The binder covered a largely nonpolar surface of a probable nicotinate-nucleotide adenylyltransferase from Alicyclobacillaceae, comprising a helix face, an extended loop with exposed backbone, and a neighbouring helix and loop. All structures and binding effects described here were predicted by computation, and none was measured.

Target sequence: MKTVVLFGGTFDPPHIGHLMMAQLAYEQTECEAVWVMPAPSPPHKEGLLVSPYRVRRDMTAQLIAGSQGLVLCEVEAEREALSFTVDTVRILQEQHPDTEFRFLMGSDSLHDLPTWHGSNELTKRIDFMVAARAEAPFEETYARVKEVLPDLRAHLLRMPMLDVSSTFIRERLEQGKPLCGLVPDMVLETWNRYAGS

Starting 78-residue binder: MDKEMTAVIIKLSDKKRGYKTYLILIRVKDPDGKIRYFFLQVKFPDDSSKEEIDRILRLIIERLMSSLGASSVRIIFG

This is the structural model for those sequences.
Amino acid sequence: MKTVVLFGGTFDPPHIGHLMMAQLAYEQTECEAVWVMPAPSPPHKEGLLVSPYRVRRDMTAQLIAGSQGLVLCEVEAEREALSFTVDTVRILQEQHPDTEFRFLMGSDSLHDLPTWHGSNELTKRIDFMVAARAEAPFEETYARVKEVLPDLRAHLLRMPMLDVSSTFIRERLEQGKPLCGLVPDMVLETWNRYAGS
Amino acid sequence: MDKEMTAVIIKLSDKKRGYKTYLILIRVKDPDGKIRYFFLQVKFPDDSSKEEIDRILRLIIERLMSSLGASSVRIIFG
Repeated sequence: MKTVVLFGGTFDPPHIGHLMMAQLAYEQTECEAVWVMPAPSPPHKEGLLVSPYRVRRDMTAQLIAGSQGLVLCEVEAEREALSFTVDTVRILQEQHPDTEFRFLMGSDSLHDLPTWHGSNELTKRIDFMVAARAEAPFEETYARVKEVLPDLRAHLLRMPMLDVSSTFIRERLEQGKPLCGLVPDMVLETWNRYAGS
Repeated sequence: MDKEMTAVIIKLSDKKRGYKTYLILIRVKDPDGKIRYFFLQVKFPDDSSKEEIDRILRLIIERLMSSLGASSVRIIFG
């Protein structure tokens, strides 16, 4: 039985924080790979623009290129009508019966997990790996969420966290400020080509 | 012409916090001679060993160098 860690996100743009989180998760788990999955229809508020899926997919592939154990996964895009994580996990489990999938997330996502469509079924299907720096805040959140999702199996992956976000990157780009490698040059080239259209 | 990168690693004095904080000052000299700076903050679990911190900081710097296509990197511990 091989283990694969699923890492979903918007990646608009992807950055070194995403890369390090995926890489450190790969190192800390005994998984065969971390499958990085750009969301085809990410959540957004009205009036917010999100780059097209194919742009985010290309940038994600560019981010992880050459990184051992990190693999682009497009399963959600192949089924655009099935954008819920529970559906993605069910399909992946059906397609890969010899694979144990685990779901990588940050603490904010764990806190919000009860609001996810099909979260009860999802927690029955898959273990969660939660990347965070400290055990006590993780345990507090886990206990609270488990009260409403009693089948939840969440495990702490203690790792350093970089102080960088896609929002921060977008703000710097709007201000014409340097990124100094926080985003690979190829990712930035892809971003600039489509953002200027 | 090749980009040149310097990374200065600075440990912050966080005496009463539940984590260890490091800054990486990233200095990039572009082929046209322009110099760019950025601070990247990294927060480690408070029980992280010095060896693990050094390993991860170097990994971050290697990824930054690769992201920039820099031909050289100089690492300075502050």

Initially, the binder's third strand formed backbone hydrogen bonds with target Met161 and Asp163, and its Phe38 lay against target Phe168, Arg172, Cys180 and Leu182. The binder's helix covered target Ile16, Leu19, Met20 and Gly181. Each trial introduced binder mutations into the running best, at first the starting design.

With K3A/Y37L/K43L (trial 1), the binder was predicted to grip the target less well. Binder Ala3 could not maintain the salt bridge from Lys3 to target Asp185. Binder position 37 remained peripheral, and Leu43 preserved the contacts of Lys43 with target Arg133 and Met161. The lost charge pair was a plausible cause, although it was not tested alone.

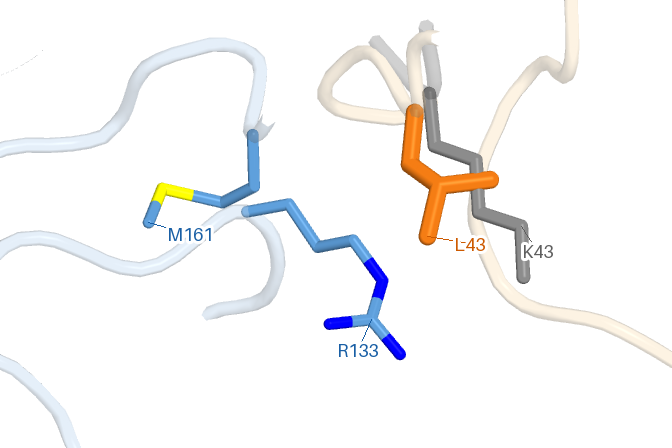
Binder mutation K43L near target Arg133 and Met161, with the old side chain gray, the new one orange and target residues blue, as in all close-ups. These views use one predicted model apiece and draw its polar contacts as dashes; the text counts only contacts that most of the models share.

In trial 2, R63L/L68Q gave a large loss in predicted affinity, and the binder could not be placed reliably. In the binder's helix, Arg63 had touched target Leu19 and hydrogen-bonded to Gln23, while Leu68 had covered target Cys180 and Gly181. The mutations removed a polar group from one site and added one to the other, but their effects could not be separated.

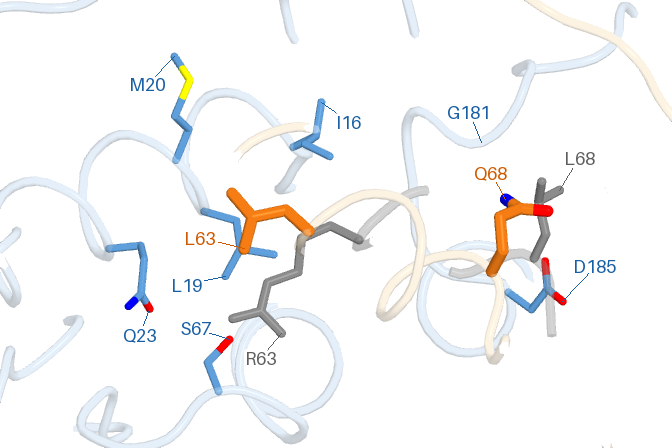
Binder mutations R63L/L68Q with target Leu19, Gln23 and Gly181.

For modelled binding, L40P/D47E/I56L (trial 3) was a long step backward from the running best, yielding no dependable complex. Binder Leu40 had contacted target Leu162 and Leu182, binder Asp47 had paired with target Arg158, and binder Ile56 had rested on target Pro160. Two mutations were conservative, whereas Pro40 removed a backbone hydrogen-bond donor and may have distorted the third strand.

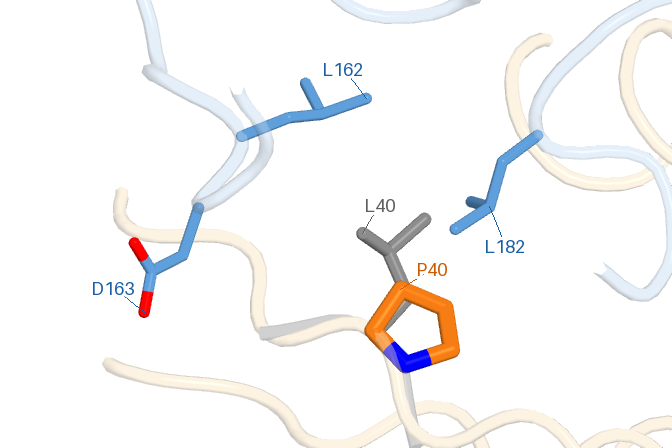
Binder mutation L40P, overlaid on the earlier design's pose, with target Leu162, Asp163 and Leu182.

The Q41P/K43R/L68H variant (trial 4) was predicted to be much weaker than the running best. Binder Pro41 kept the backbone hydrogen bond to target Asp163 but lost the additional one made by Gln41. Binder Arg43 left target Arg133 and formed a salt bridge with Asp163, and binder His68 hydrogen-bonded to target Gly181. These new polar contacts apparently did not compensate for losses elsewhere, where binder Val28, Arg36 and Phe38 disengaged from target Cys180, Pro178 and Phe168, respectively.

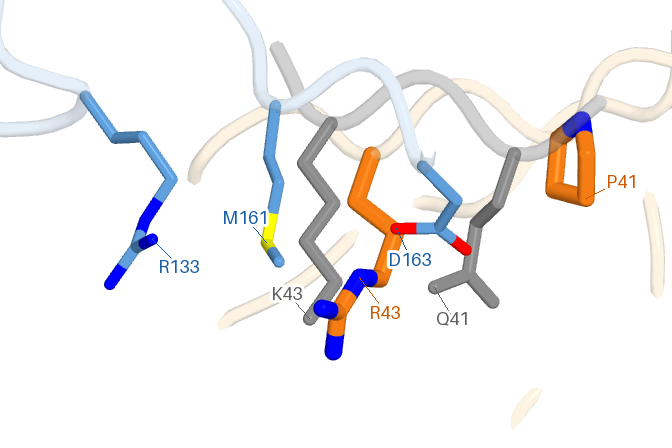
Binder mutations Q41P/K43R with target Arg133, Met161 and Asp163.

With K43I/S67W/L68F (trial 5), the computed grip was weaker. Binder Ile43 retained the contacts of lysine. At the end of the binder's helix, Trp67 reached target Ile16, Leu19, Leu63 and Val183 but gave up the hydrogen bonds from Ser67 to target Gly181 and Asp185. Binder Phe68 lost target Cys180, and the same Val28, Arg36 and Phe38 contacts disappeared as in trial 4. The two adjacent rings may have been too bulky to seat together.

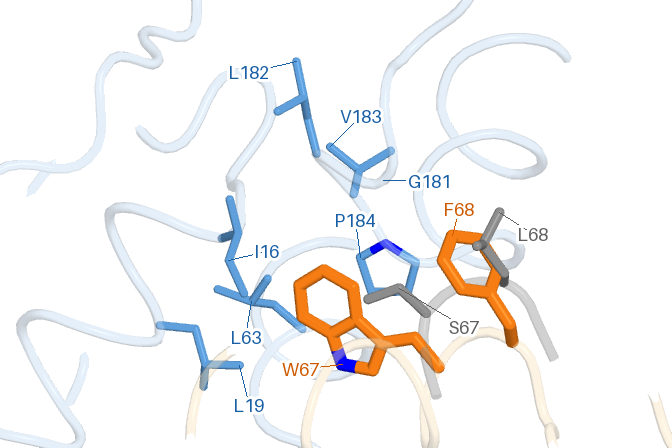
Binder mutations S67W/L68F with target Ile16, Leu19, Leu63, Gly181 and Pro184.

Trial 6, F44P/L59I/I60V, produced a steep fall in predicted affinity. Binder Pro44 lost the contact of Phe44 with target Pro160. New backbone hydrogen bonds to target Arg133 appeared, while the salt bridge from binder Asp47 to target Arg158 broke, suggesting that the strand's end had shifted. In the binder's helix, Ile59 and Val60 still touched target Met20, but the shorter Val60 no longer reached target Leu162.

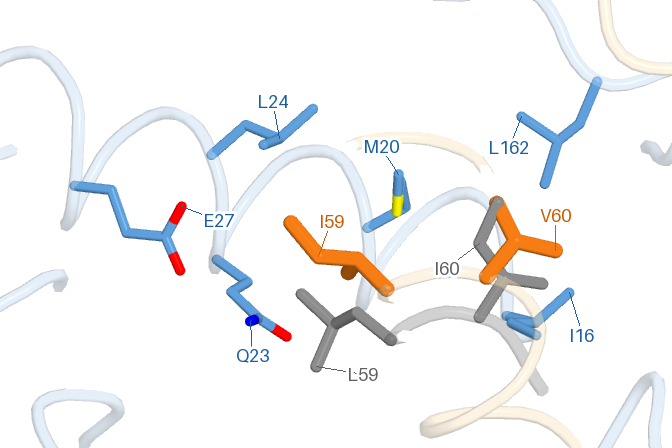
Binder mutations L59I/I60V with target Met20 and Leu162.

In terms of predicted binding, K43Q/L64F (trial 7) was a major setback, leaving the binder's position uncertain. Binder Lys43 had lain along target Arg133, and binder Leu64 had fitted among target Ile16, Gly181 and Leu182. That site may have lacked room for a rigid aromatic ring, although a contribution from Gln43 could not be excluded.

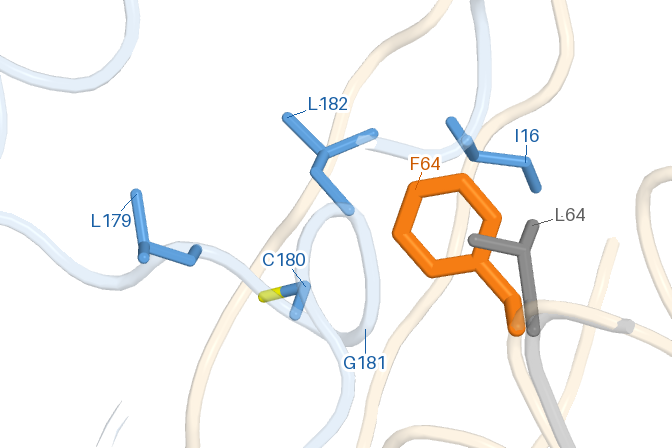
Binder mutation L64F, superimposed on the earlier design's pose, with target Ile16, Gly181 and Leu182.

The V42F/R55N/L68Y variant (trial 8) was modelled as a far weaker binder. Binder Phe42 added target Pro160 to its Leu162 contact, but the adjacent Gln41 lost its backbone hydrogen bond to target Asp163, as though the ring had lifted the strand. Neutral binder Asn55 forfeited the salt bridge to target Glu27, and binder Tyr68 kept target Cys180 but not Gly181. New polar contacts with target Arg158 did not rescue the variant.

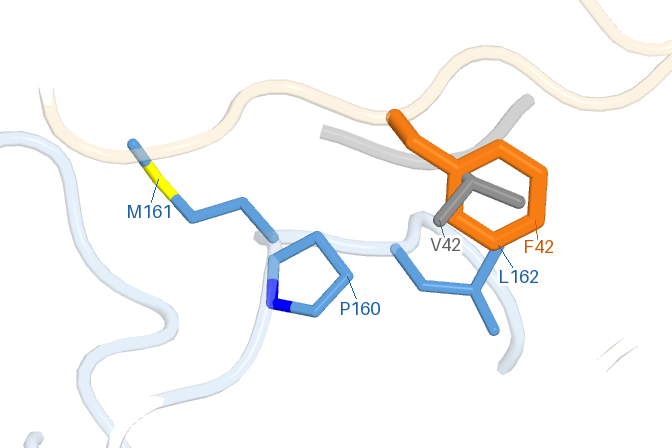
Binder mutation V42F with target Pro160, Met161 and Leu162.

With K43I/D47K (trial 9), the predicted grip was much poorer, and no reliable binding arrangement emerged. Binder Ile43 had preserved the local contacts in trial 5, which cast suspicion on Lys47. This loop mutation replaced the acidic partner of target Arg158 with a like charge, presumably turning attraction into repulsion.

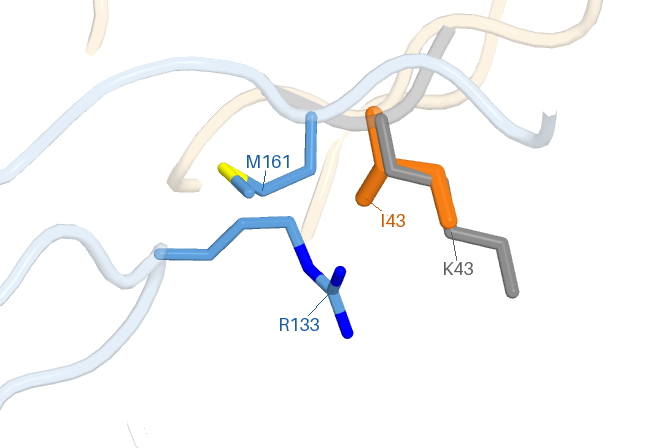
Binder mutation K43I, overlaid on the earlier design's pose, with target Arg133 and Met161.

In trial 10, F44Y/I56M caused a large drop in computed affinity, with no trustworthy model of the complex. Binder Phe44 and Ile56 had converged on target Pro160 from the strand and helix. An added hydroxyl and a longer, flexible side chain may have disturbed this nonpolar junction, but no new contacts were available to confirm it.

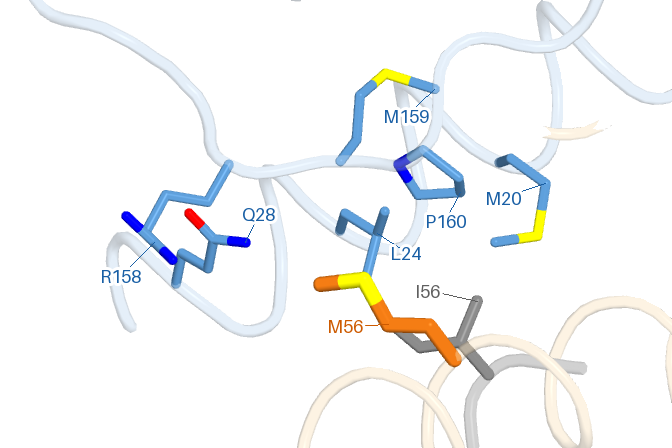
Binder mutation I56M with target Met20, Leu24 and Pro160.

For predicted binding, Y19D/I26Y (trial 11) was neither a gain nor a loss, and it was not retained. Both sites lay in the binder's second strand. Asp19, like Tyr19, only grazed target Arg133. Binder Tyr26 kept the contact with target Cys180 and added a hydrogen bond to its backbone. However, binder Val28 and Arg36 lost target Cys180 and Pro178, possibly cancelling any benefit.

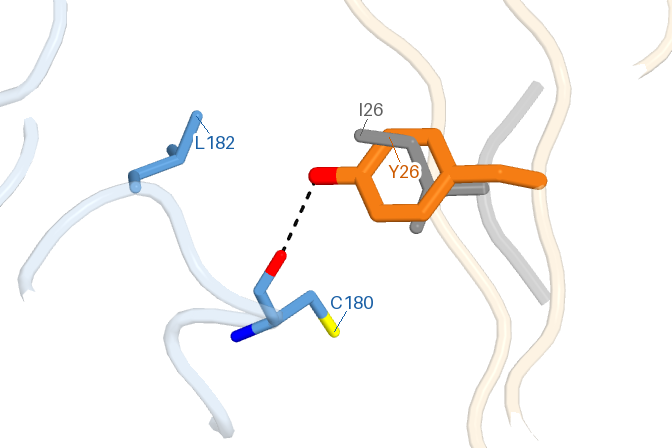
Binder mutation I26Y with target Cys180 and Leu182.

The R36V/F38L variant (trial 12) was expected to be much weaker than the running best and could not be positioned with confidence. Binder Arg36 had rested against target Pro178, while the binder Phe38 ring had spanned target Phe168, Arg172, Cys180 and Leu182. Shrinking both side chains probably left this broad patch poorly covered.

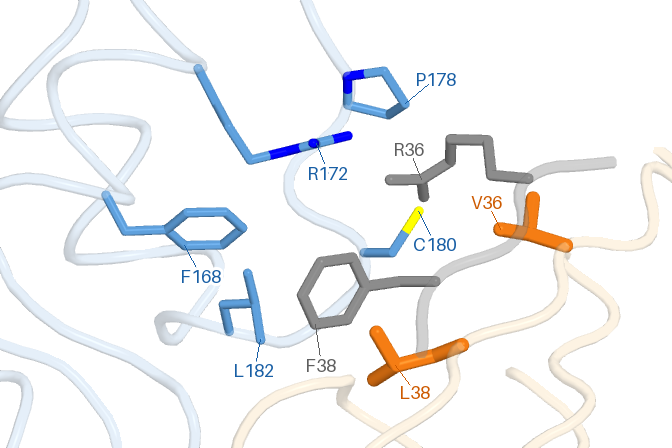
Binder mutations R36V/F38L with target Phe168, Arg172, Pro178, Cys180 and Leu182.

With K43Y/R55Y/I56M (trial 13), the binder's modelled hold weakened. Binder Tyr43 kept its backbone hydrogen bond and lay against target Met161 instead of Arg133. Binder Tyr55 replaced the salt bridge to target Glu27 with a hydrogen bond, and binder Met56 additionally reached target Leu24. Binder Val42 traded target Leu162 for Pro160, and binder Pro45 left target Arg158 and Met159. The lost charge pair and shifted strand may both have contributed.

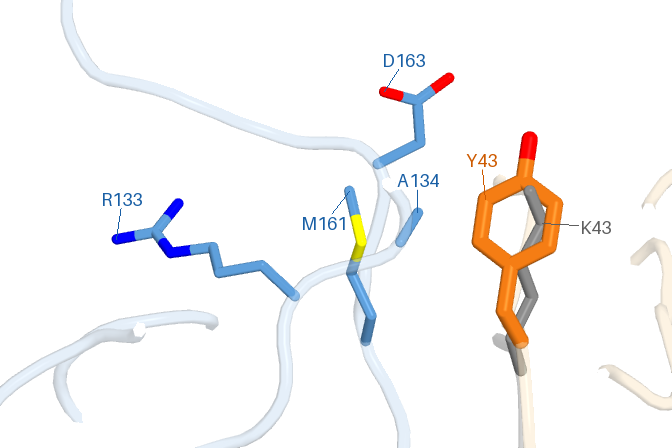
Binder mutation K43Y with target Arg133, Met161 and Asp163.

In trial 14, K43Y/S67F gave a gain in predicted affinity and became the running best. Binder Tyr43 kept the contacts with target Arg133 and Met161 and added a hydrogen bond to Asp163. Binder Phe67 surrendered serine's hydrogen bond to target Gly181 but extended into the nonpolar pocket lined by target Ile16, Leu19, Leu63, Val183 and Pro184. Unlike Trp67 in trial 5, it preserved the backbone hydrogen bond to target Asp185. Filling the pocket without displacing the helix was a plausible explanation, although neither mutation was isolated.

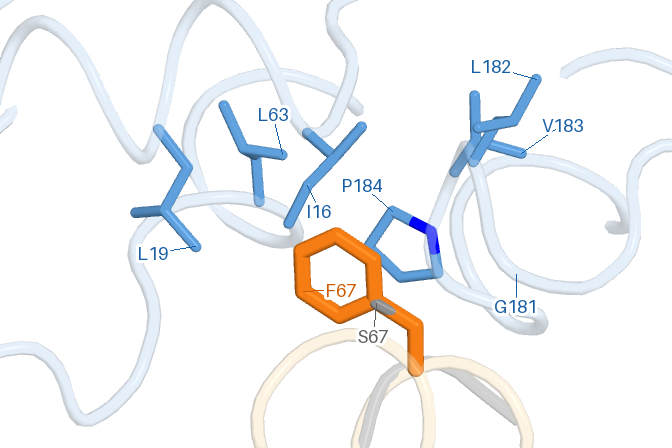
Binder mutation S67F with target Ile16, Leu19, Leu63, Val183 and Pro184.

In predicted binding, L59D/R63Q/L64I (trial 15) was a step backward from the new running best. Binder Asp59 lost the contact of Leu59 with target Met20, consistent with a carboxylate being ill suited to a nonpolar neighbour. Binder Gln63 still touched target Ile16 and Leu19 but made no hydrogen bond to Gln23. Binder Ile64 picked up target Ile16, evidently without offsetting the other changes.

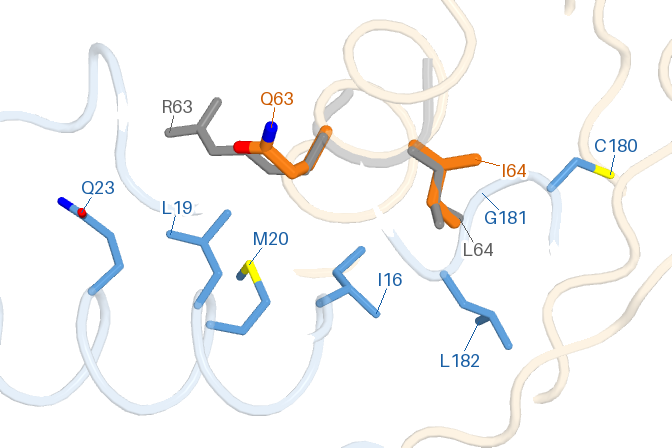
Binder mutations R63Q/L64I with target Ile16, Leu19, Gln23 and Gly181.

The V28A/F44G variant (trial 16) was computed to be by far the weaker binder. Binder Ala28 fell short of target Cys180, and binder Gly44 scarcely met target Pro160. Neighbouring binder Tyr43 also lost its contact with target Arg133 and its hydrogen bond to Asp163. Both truncations removed nonpolar surface, and glycine may additionally have loosened the strand.

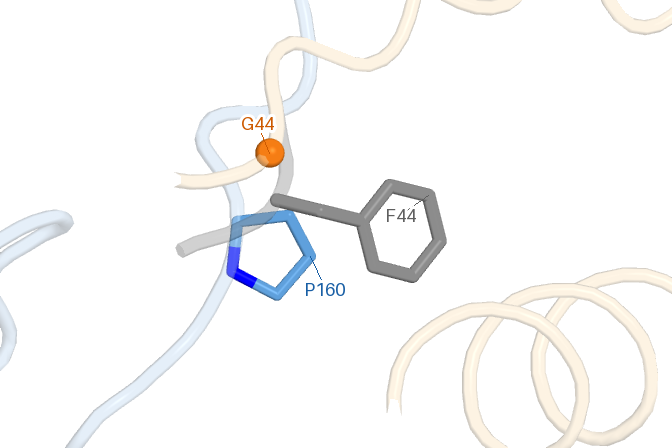
Binder mutation F44G with target Pro160.

With S48F/R63N/L68Y (trial 17), the binder was predicted to grip better, and all three mutations were carried forward. Binder Ser48, in a loop, had made no persistent contact, whereas Phe48 lay against target Arg158 and Met159. Binder Asn63 retained the contacts of arginine, including the hydrogen bond to target Gln23. Binder Tyr68 largely withdrew from the interface, and binder Leu40 and Val42 lost target Leu162. The new aromatic contact was the likeliest, though unproven, source of the gain.

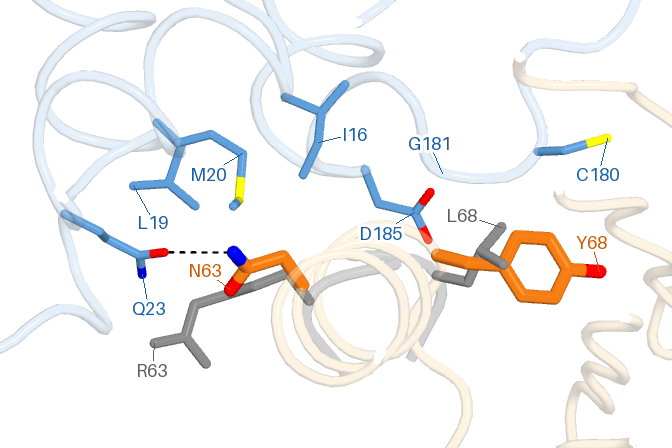
Binder mutations R63N/L68Y with target Ile16, Leu19, Gln23, Gly181 and Asp185.

Trial 18, Q41P/N63K, left predicted affinity about the same and was not adopted. Binder Pro41 kept the backbone hydrogen bond to target Asp163, presumably through its carbonyl, so proline here was unlikely to explain trial 4 alone. Binder Lys63 still touched target Ile16 and Leu19 but lost the hydrogen bond to Gln23, suggesting that this bond was dispensable.

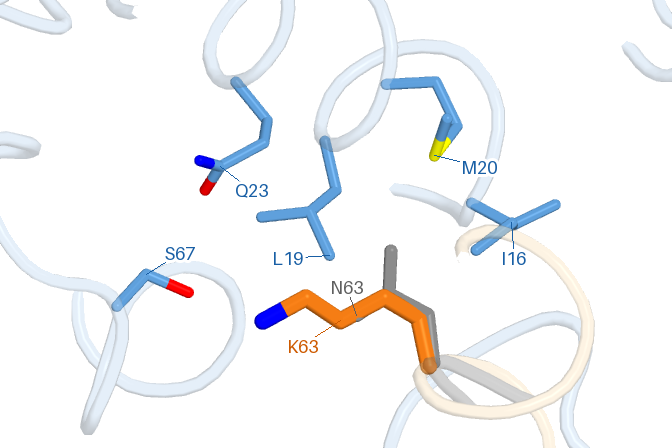
Binder mutation N63K with target Ile16, Leu19 and Gln23.

The overall best design came from trial 17 and carried K43Y/S48F/R63N/S67F/L68Y. Its interface was modelled with confidence, and its predicted binding was far better than that of the starting design.

Final binder sequence: MDKEMTAVIIKLSDKKRGYKTYLILIRVKDPDGKIRYFFLQVYFPDDFSKEEIDRILRLIIENLMSFYGASSVRIIFG

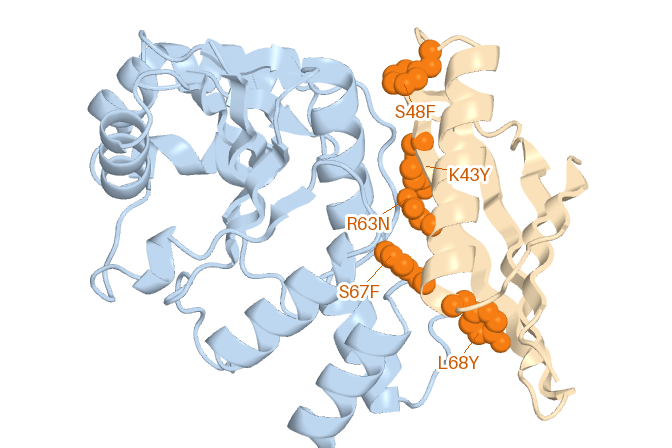
The whole final complex, with the target pale blue, the binder pale orange and side chains that differ from the start shown as orange spheres.

Overall, the predictions favored a binder strand hydrogen-bonded to the backbone of target Met161 and Asp163, supported by well-fitted nonpolar side chains. These included binder Phe38 against target Phe168 and Leu182, binder Phe44 and Ile56 around target Pro160, and binder Leu59, Ile60 and Leu64 over target Met20 and Ile16. The improving combinations added binder Phe67 in the pocket beside target Pro184, Tyr43 along target Met161, and Phe48 over target Arg158 and Met159. Complementary charges were retained at the rim, pairing binder Lys3, Asp47 and Arg55 with target Asp185, Arg158 and Glu27, respectively. Binder positions 41 and 63 appeared more tolerant.

Because mutations were always tested together, the cautions for individual sites remained inferences. The predictions disfavored variants that replaced binder Phe44 or Ile56, shrank Phe38, put proline at position 40, or placed bulky rings at positions 42 or 64. They also argued against removing the rim salt bridges, facing target Met20 with an acid, or facing target Arg158 with a positive charge.